Scientist: How does a small helical binder cover a surface where exposed hydrocarbon lies among charged side chains? The target is an RNA polymerase sigma-70 region 2 domain-containing protein from Verrucomicrobiales.

Target sequence: MESESTKPEESQPYVAQLIAHQEDLRAFIHSLLPNSPSADYVLQNTNLVLWKKQKSFKQGTNFHAWAFKIARIQVQHQYDRAKRETRLVFSESLINHIANAATVNIPHERTLNILESCMNKLNDKQRHIVDARYTPGESLELHGKQTNTSPGSLRISLFRIRAILRRCVETTLAGTPS

Starting 74-residue minibinder: MSAASRRARAARAARGPLSRRDEKLFLVLRELFFGISADELDERLSNFVGRPPRTYQELLRLLLTAVRALLASR

Predicted complex (target, then binder):
């Protein structure tokens, strides 16, 4: 049995490096996509892209950086798809819910206060990103230039922030008012 | 310009302006759960209810109702 196994990662064959990074890729993608079926599909697509692009990888360079760059792109594609899937669907069931609830006033100021409270739990960096994205007349691109932050990094940050806020609002609305 | 179009425009004008705080929060809420423009949301709610919302309180109530229904359907 050969005991010498200390070759630098950059010298390993592409496939060996891909296999060695699977758990790290899985953990990264699952941390950004808490819905397990979506995360598994993104991991699969990431692996497919990594297979298709292996000739584009410069052997001997940092495989981790290469693989995570591709994974980040695939997570972004899933953000765009998830945004379309969360669009309001006007079905007969939703119509009946709204018609029935039209006779029950929900204090809108309380719900806006809940959202604002959830936004206040963000750290300053996250809150500035939200302000740049959602304040009329502000620019996320300008914010990125002023903070030396890439557009891709900002989109990933926004996805995480929106997931945090959605969970906070959902939990608060489900755990309160009765 | 049709009578329906005039009524819709009048209803939007009568809703008045939101404060800057409320406008930001409304934009966040809309994107968190729907991912559509304000015009598209207003159109869908108007078609759904049969008329445009007359106040921002009514618009927000309908939006929050839709959010709770969406969450309940998950």
């Amino acid at each position: 049995m050969e005991s010498e196994s200390t070759k630098p990662e950059e010298s390993q064959p592409y496939v060996a490096q891909l296999i060695a990074h699977q758990e790290d890729l899985r953990a990264f993608i699952h941390s950004l996509l808490p819905n397990s079926p979506s995360a598994d599909y993104v991991l699969q697509n990431t692996n497919l892209v990594l297979w298709k692009k292996q000739k584009s990888f410069k052997q001997g360079t940092n495989f981790h950086a290469w693989a995570f760059k591709i994974a980040r792109i695939q997570v972004q594609h899933q953000y765009d798809r998830a945004k379309r899937e969360t669009r309001l669907v006007f079905s007969e069931s939703l119509i009946n819910h709204i018609a029935n609830a039209a006779t029950v006033n929900i204090p809108h100021e309380r719900t806006l206060n809940i959202l604002e409270s959830c936004m206040n739990k963000l750290n300053d960096k996250q809150r500035h990103i939200v302000d740049a994205r959602y304040t009329p007349g502000e620019s996320l691109e300008l914010h990125g230039k002023q903070t030396n932050t890439s557009p891709g990094s900002l989109r990933i940050s926004l996805f995480r922030i929106r997931a945090i806020l959605r969970r906070c609002v959902e939990t608060t609305l489900a755990g309160t008012p009765s | 310009m049709s009578a329906a179009s005039r009524r819709a425009r009048a209803a939007r004008a009568a809703r008045g302006p939101l404060s800057r705080r409320d406008e930001k929060l409304f934009l966040v809420l809309r994107e968190l759960f729907f991912g559509i423009s304000a015009d598209e949301l207003d159109e869908r709610l108007s078609n759904f209810v049969g008329r445009p919302p007359r106040t921002y309180q009514e618009l927000l109530r309908l939006l929050l109702t839709a959010v709770r229904a969406l969450l309940a359907s998950r």

Colleague: It has to bury nonpolar groups while leaving charges with partners or water. The structures and outcomes here all come from computation, not measurement.

Scientist: The first trial changes the binder's Asp22 to Val and Arg61 to Tyr. What happens?

Colleague: Predicted binding is about the same. Val22 finds no steady partner, while Tyr61 meets target His97 and His108. The binder shifts and loses contacts with target Arg87 and Phe90, perhaps offsetting that gain. The start remains the current lead.

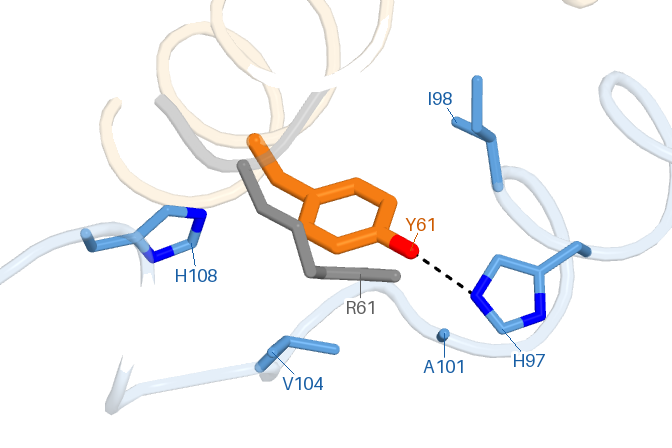
Arg61 to Tyr, overlaid on the new pose, with the old side chain gray, the new orange, and target residues including His97 and His108 blue. In every panel, a dashed line is a polar contact in that particular model; the discussion ignores those that don't recur across predictions.

Scientist: And Leu60 to Thr, in helix 4?

Colleague: The calculation has no real preference. Threonine trades packing against target His108 for a hydrogen bond to it and touches Thr111. Leu60 stays.

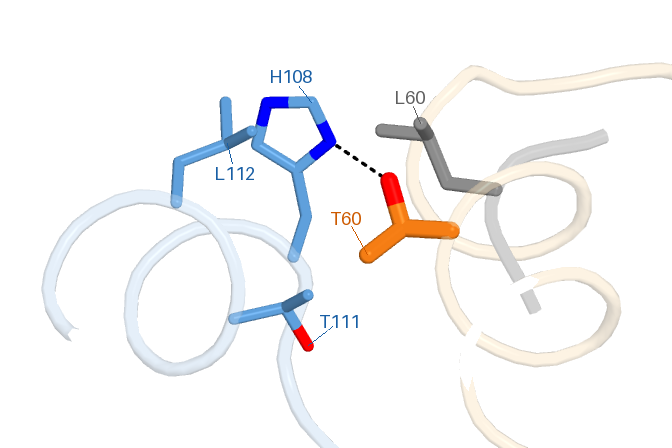
Leu60 to Thr beside target His108, Thr111 and Leu112.

Scientist: What about Leu27 to Tyr with Phe34 to Arg, in helix 2?

Colleague: The pair is predicted to impair binding severely. Leu27 rests against target Tyr134 and Pro136, whereas Phe34 only grazes the surface. The variant cannot be placed reliably, so the cause is unclear.

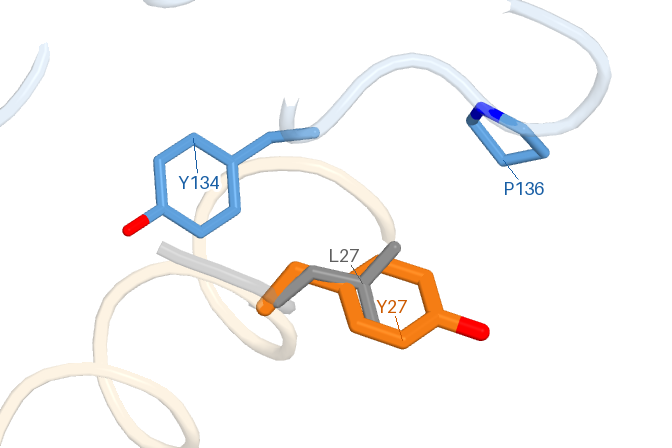
Leu27 to Tyr, overlaid on the earlier pose, with target Tyr134 and Pro136.

Scientist: Arg44 to Asn, in helix 3?

Colleague: This is expected to enhance affinity, and it becomes the current lead. Asparagine keeps the contact with target Phe90, adds Leu88 and hydrogen-bonds to the backbone of Val89. Its short amide may suit that loop.

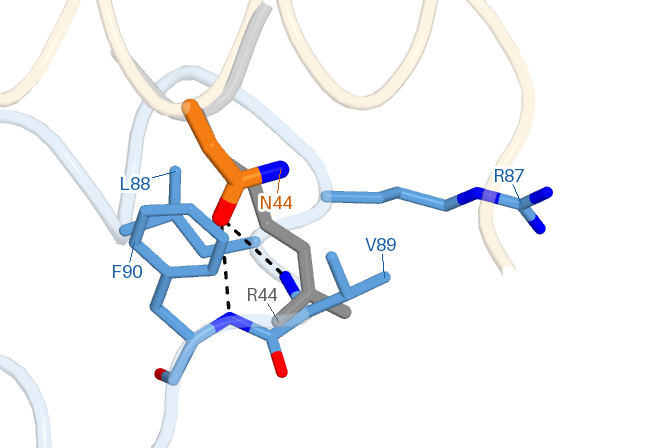
Arg44 to Asn, overlaid on the new pose, with target Leu88, Val89 and Phe90.

Scientist: What do Asn47 to Ala and Phe48 to Ile do?

Colleague: Together they are predicted to improve binding, and both carry forward. Position 48 keeps target Ile98 and exchanges Tyr79 for Phe90, while Ala47 just brushes Tyr79. A branched side chain may fit this nonpolar patch better, but neither replacement is tested alone.

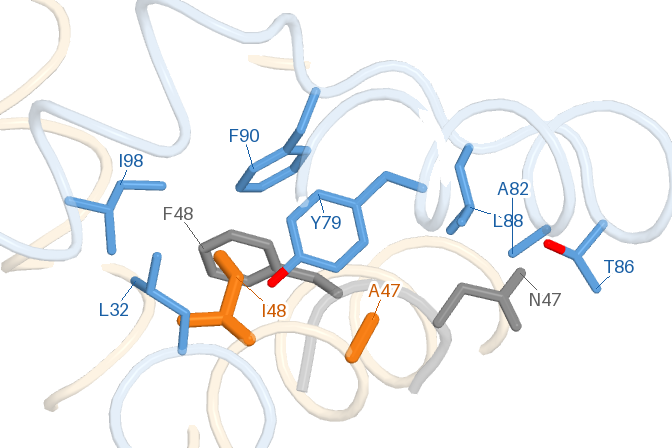
Asn47 to Ala and Phe48 to Ile among target Tyr79, Phe90 and Ile98.

Scientist: Leu25 to Arg with Leu71 to Val?

Colleague: Expected affinity hardly moves, so neither is kept. Arg25 still lies against target Leu112 and Leu115, gives up Met119 and forms a salt bridge with Glu116. Val71 retains target Glu170 and adds Leu173.

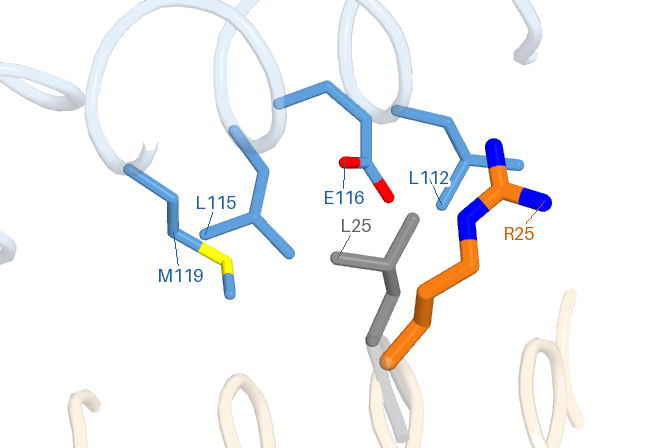
Leu25 to Arg beside target Leu112, Leu115, Glu116 and Met119.

Scientist: And Leu25 to Arg with Asn44 to Arg?

Colleague: That combination is favored by the calculation and becomes the current lead. Arg25 again offers its hydrocarbon stem to the target's leucines and its charge to Glu116. The pose shifts, and Arg44 keeps only target Phe90. Since asparagine was preferred earlier, these effects may depend on context; the contacts don't settle the credit.

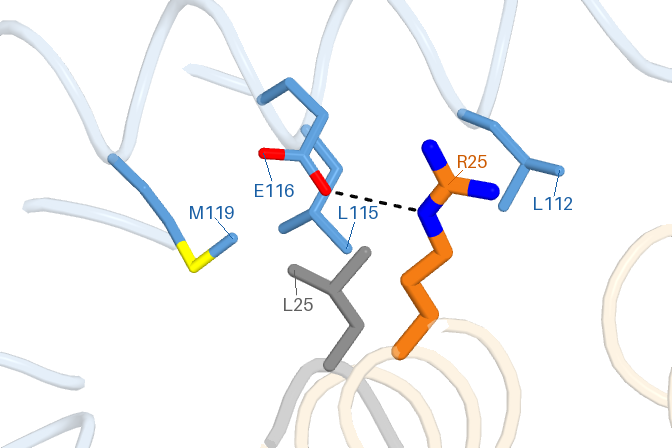
Leu25 to Arg with target Leu112, Leu115 and Glu116.

Scientist: How about Leu27 to Tyr and Leu71 to Tyr?

Colleague: This variant is expected to be a much weaker binder. Both positions keep their partners, while Tyr27 adds a hydrogen bond to target Arg133 and Tyr71 reaches target Leu173. Those contacts don't explain the drop.

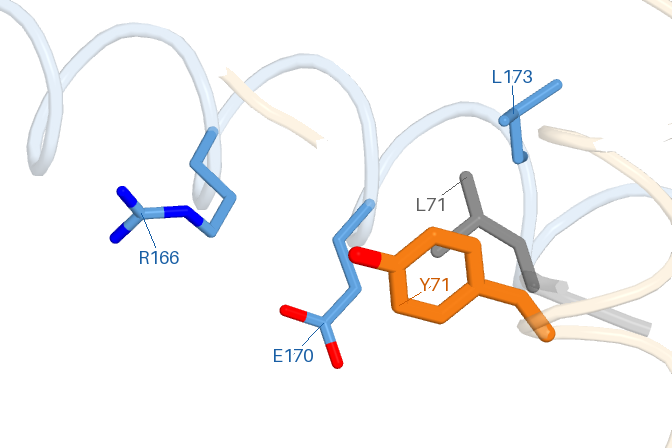
Leu71 to Tyr near target Arg166, Glu170 and Leu173.

Scientist: Arg25 to Phe with Ala69 to Phe?

Colleague: They are expected to reduce affinity. Phe69 extends from target His97 to Ser93 and Leu94, and the binder shifts. Phe25 reaches target Met119 but cannot pair with the charge of Glu116, which may be part of the cost.

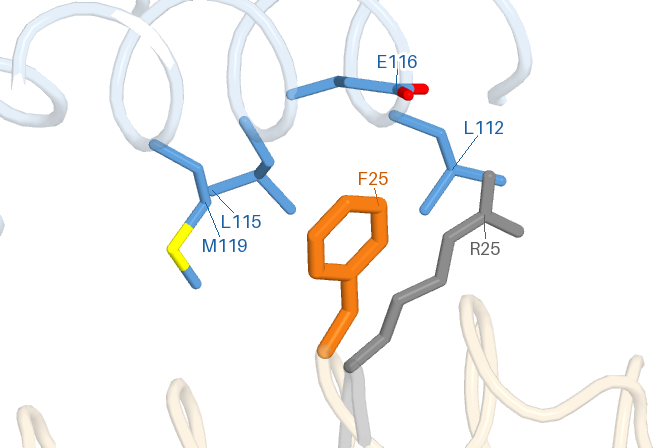
Arg25 to Phe beside target Leu115, Glu116 and Met119.

Scientist: What of Arg25 to Val and Leu27 to Trp?

Colleague: The pair is strongly disfavored by the calculation. Val25 keeps the target's two leucines but loses the salt bridge, and Trp27 touches only target Tyr134, as leucine does. Every trial with an aromatic at 27 fares badly, suggesting that bulk is unwelcome, though each includes a second replacement.

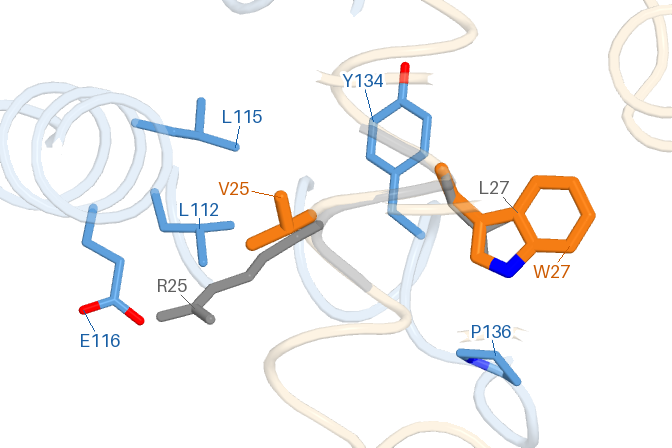
Arg25 to Val and Leu27 to Trp with target Leu112, Leu115, Glu116 and Tyr134.

Scientist: Leu32 to Tyr and Ser37 to Gln?

Colleague: They are predicted to impair binding greatly, and no dependable bound structure emerges. Ser37 is a loop residue without a steady partner. Leu32 nestles against target Arg162 and Leu165, with a backbone hydrogen bond to Arg166, so a larger phenol there may not fit.

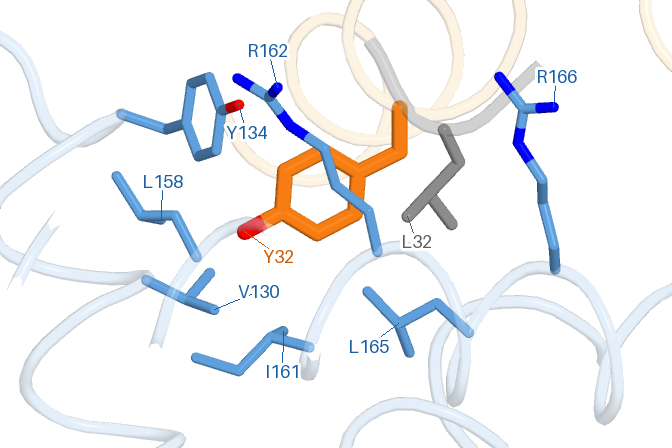
Leu32 to Tyr among target Arg162, Leu165 and Arg166.

Scientist: Arg7 to Ile, in helix 1, with Arg25 to Leu?

Colleague: A weaker binder is expected. The pose shifts, and Ile7 gains contacts with the target's Arg26 and His30. Leu25 recovers target Met119 but forfeits the salt bridge, again hinting that charge helps in this background.

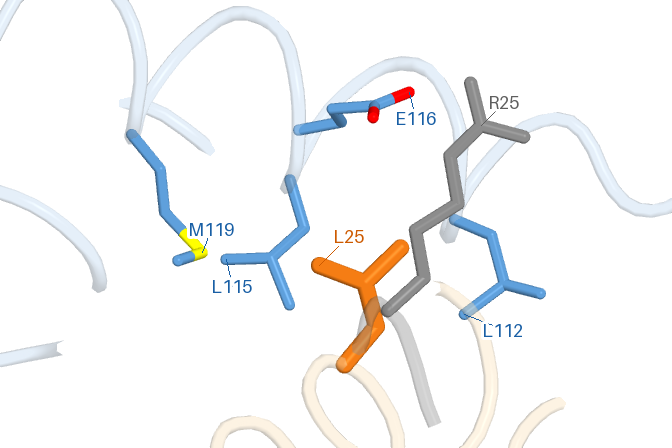
Arg25 to Leu beside target Leu112, Leu115, Glu116 and Met119.

Scientist: What does Ala47 to Trp do?

Colleague: It is disfavored by the calculation. Where alanine has no steady partner, tryptophan meets target Leu33, Pro34, Gln78, Tyr79 and Ala82. The binder moves, so accommodating the ring may compromise the overall fit.

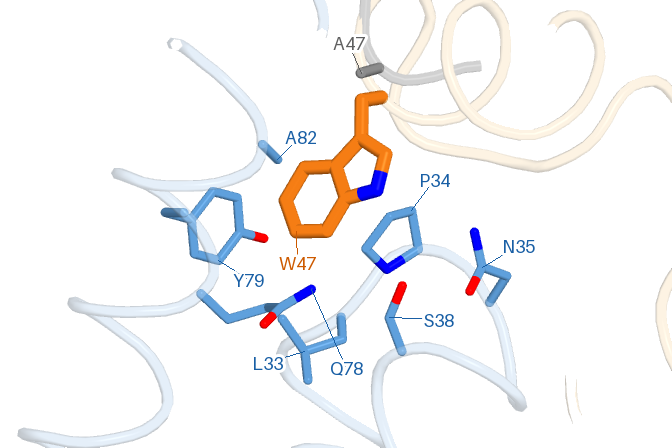
Ala47 to Trp among target Leu33, Pro34, Gln78, Tyr79 and Ala82.

Scientist: And Leu60 to Phe?

Colleague: This is expected to be a stronger binder and becomes the current lead. Leu60 has no steady contact by this stage, and phenylalanine merely skims target Leu112. Binder Arg25 gains packing against target Glu116 while some other contacts disappear, leaving no clear explanation.

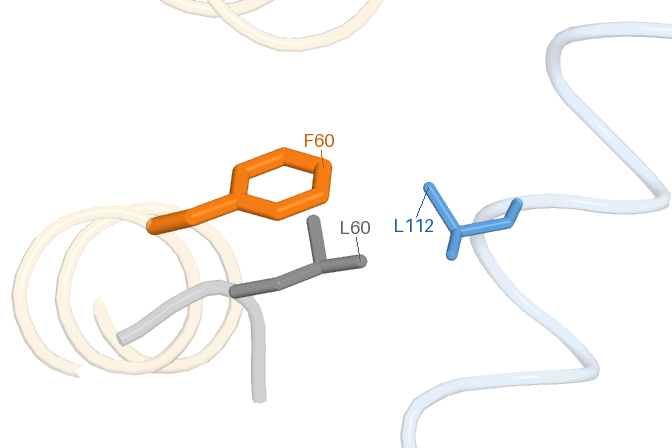
Leu60 to Phe near target Leu112.

Scientist: Ile48 to Val?

Colleague: Predicted binding is essentially unchanged, and Ile48 stays. Valine lets go of target Thr86 and Phe90 but holds Ile95, Ile98 and Ala99, which may be enough.

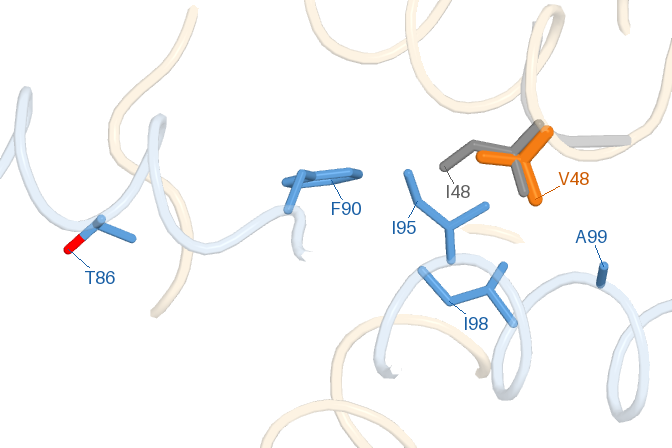
Ile48 to Val with target Thr86, Phe90, Ile95, Ile98 and Ala99.

Scientist: Phe34 to Glu with Leu45 to Pro?

Colleague: These are expected to reduce affinity sharply, and the variant's placement is uncertain. In the current lead, Phe34 meets target Phe90 and Leu45 meets target Ile98. Glutamate would bring charge to a nonpolar contact, and proline could disrupt helix 3; either might be responsible.

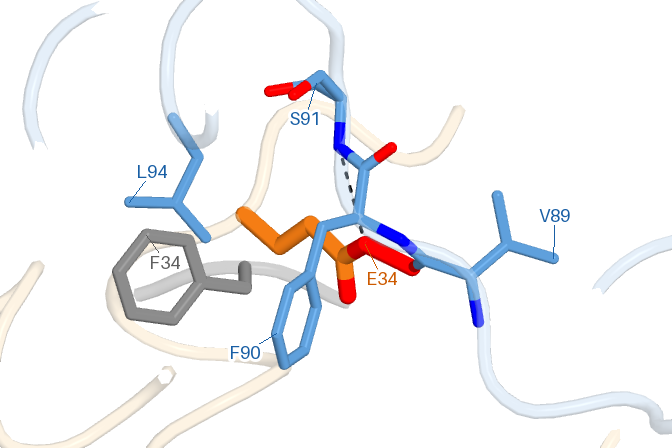
Phe34 to Glu near target Val89, Phe90 and Leu94.

Scientist: What about Ala4 to Ile?

Colleague: The calculation is indifferent, so alanine stays. Neither side chain at this helix 1 position holds a steady target contact.

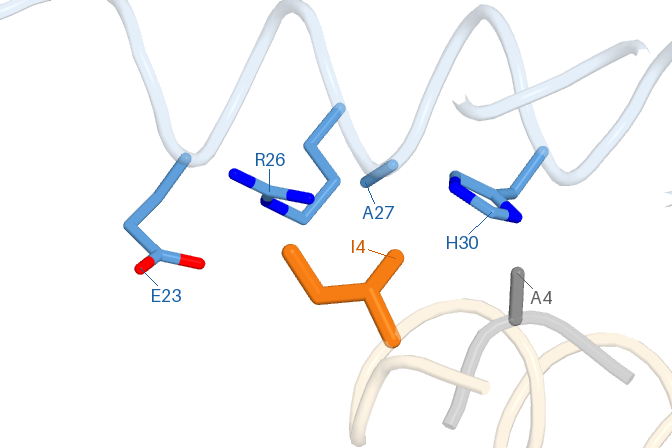
Ala4 to Ile, overlaid on the new pose, with target Glu23, Arg26, Ala27 and His30.

Scientist: Which design ranks highest overall?

Colleague: The one carrying Leu25 to Arg, Asn47 to Ala, Phe48 to Ile and Leu60 to Phe. It is expected to be a far stronger binder than the start, and its interface is modelled with confidence.

Its sequence: MSAASRRARAARAARGPLSRRDEKRFLVLRELFFGISADELDERLSAIVGRPPRTYQELFRLLLTAVRALLASR

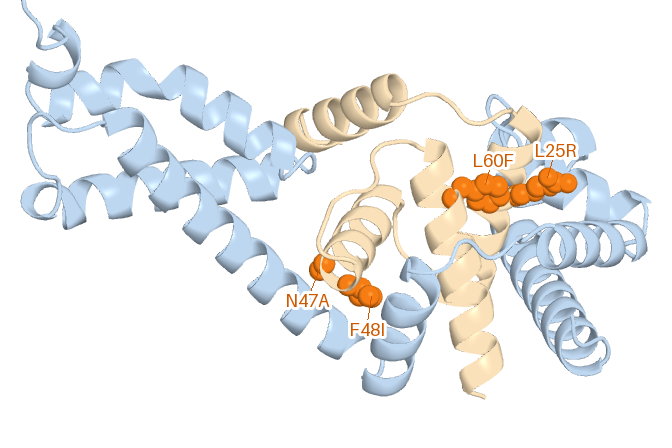
The final complex, with the target pale blue, the binder pale orange and side chains that differ from the start as orange spheres.

Scientist: So what does this target want from a binder?

Colleague: The predictions favor nonpolar packing bordered by complementary charges. On helix 2, Leu27 and Val28 cover target Tyr134, while Leu32 and Phe33 lie along the target helix bearing Arg162 and Val169. Binder Lys24 pairs with target Asp131, and binder Glu31 with target Arg133 and Arg162. Arginine at 25 supplies both packing and a partner for target Glu116, though its benefit is never isolated.

The target's nonpolar stretch from Phe90 to Ala99 takes the binder's Phe34, Leu45 and a branched isoleucine or valine at 48. The calculation also prefers a small residue at 47 and phenylalanine at 60. It argues against tryptophan at 47 and, from paired replacements only, against aromatics at 27, tyrosine at 32, charge at 34 and proline at 45. Extra contacts alone do not ensure better predicted binding.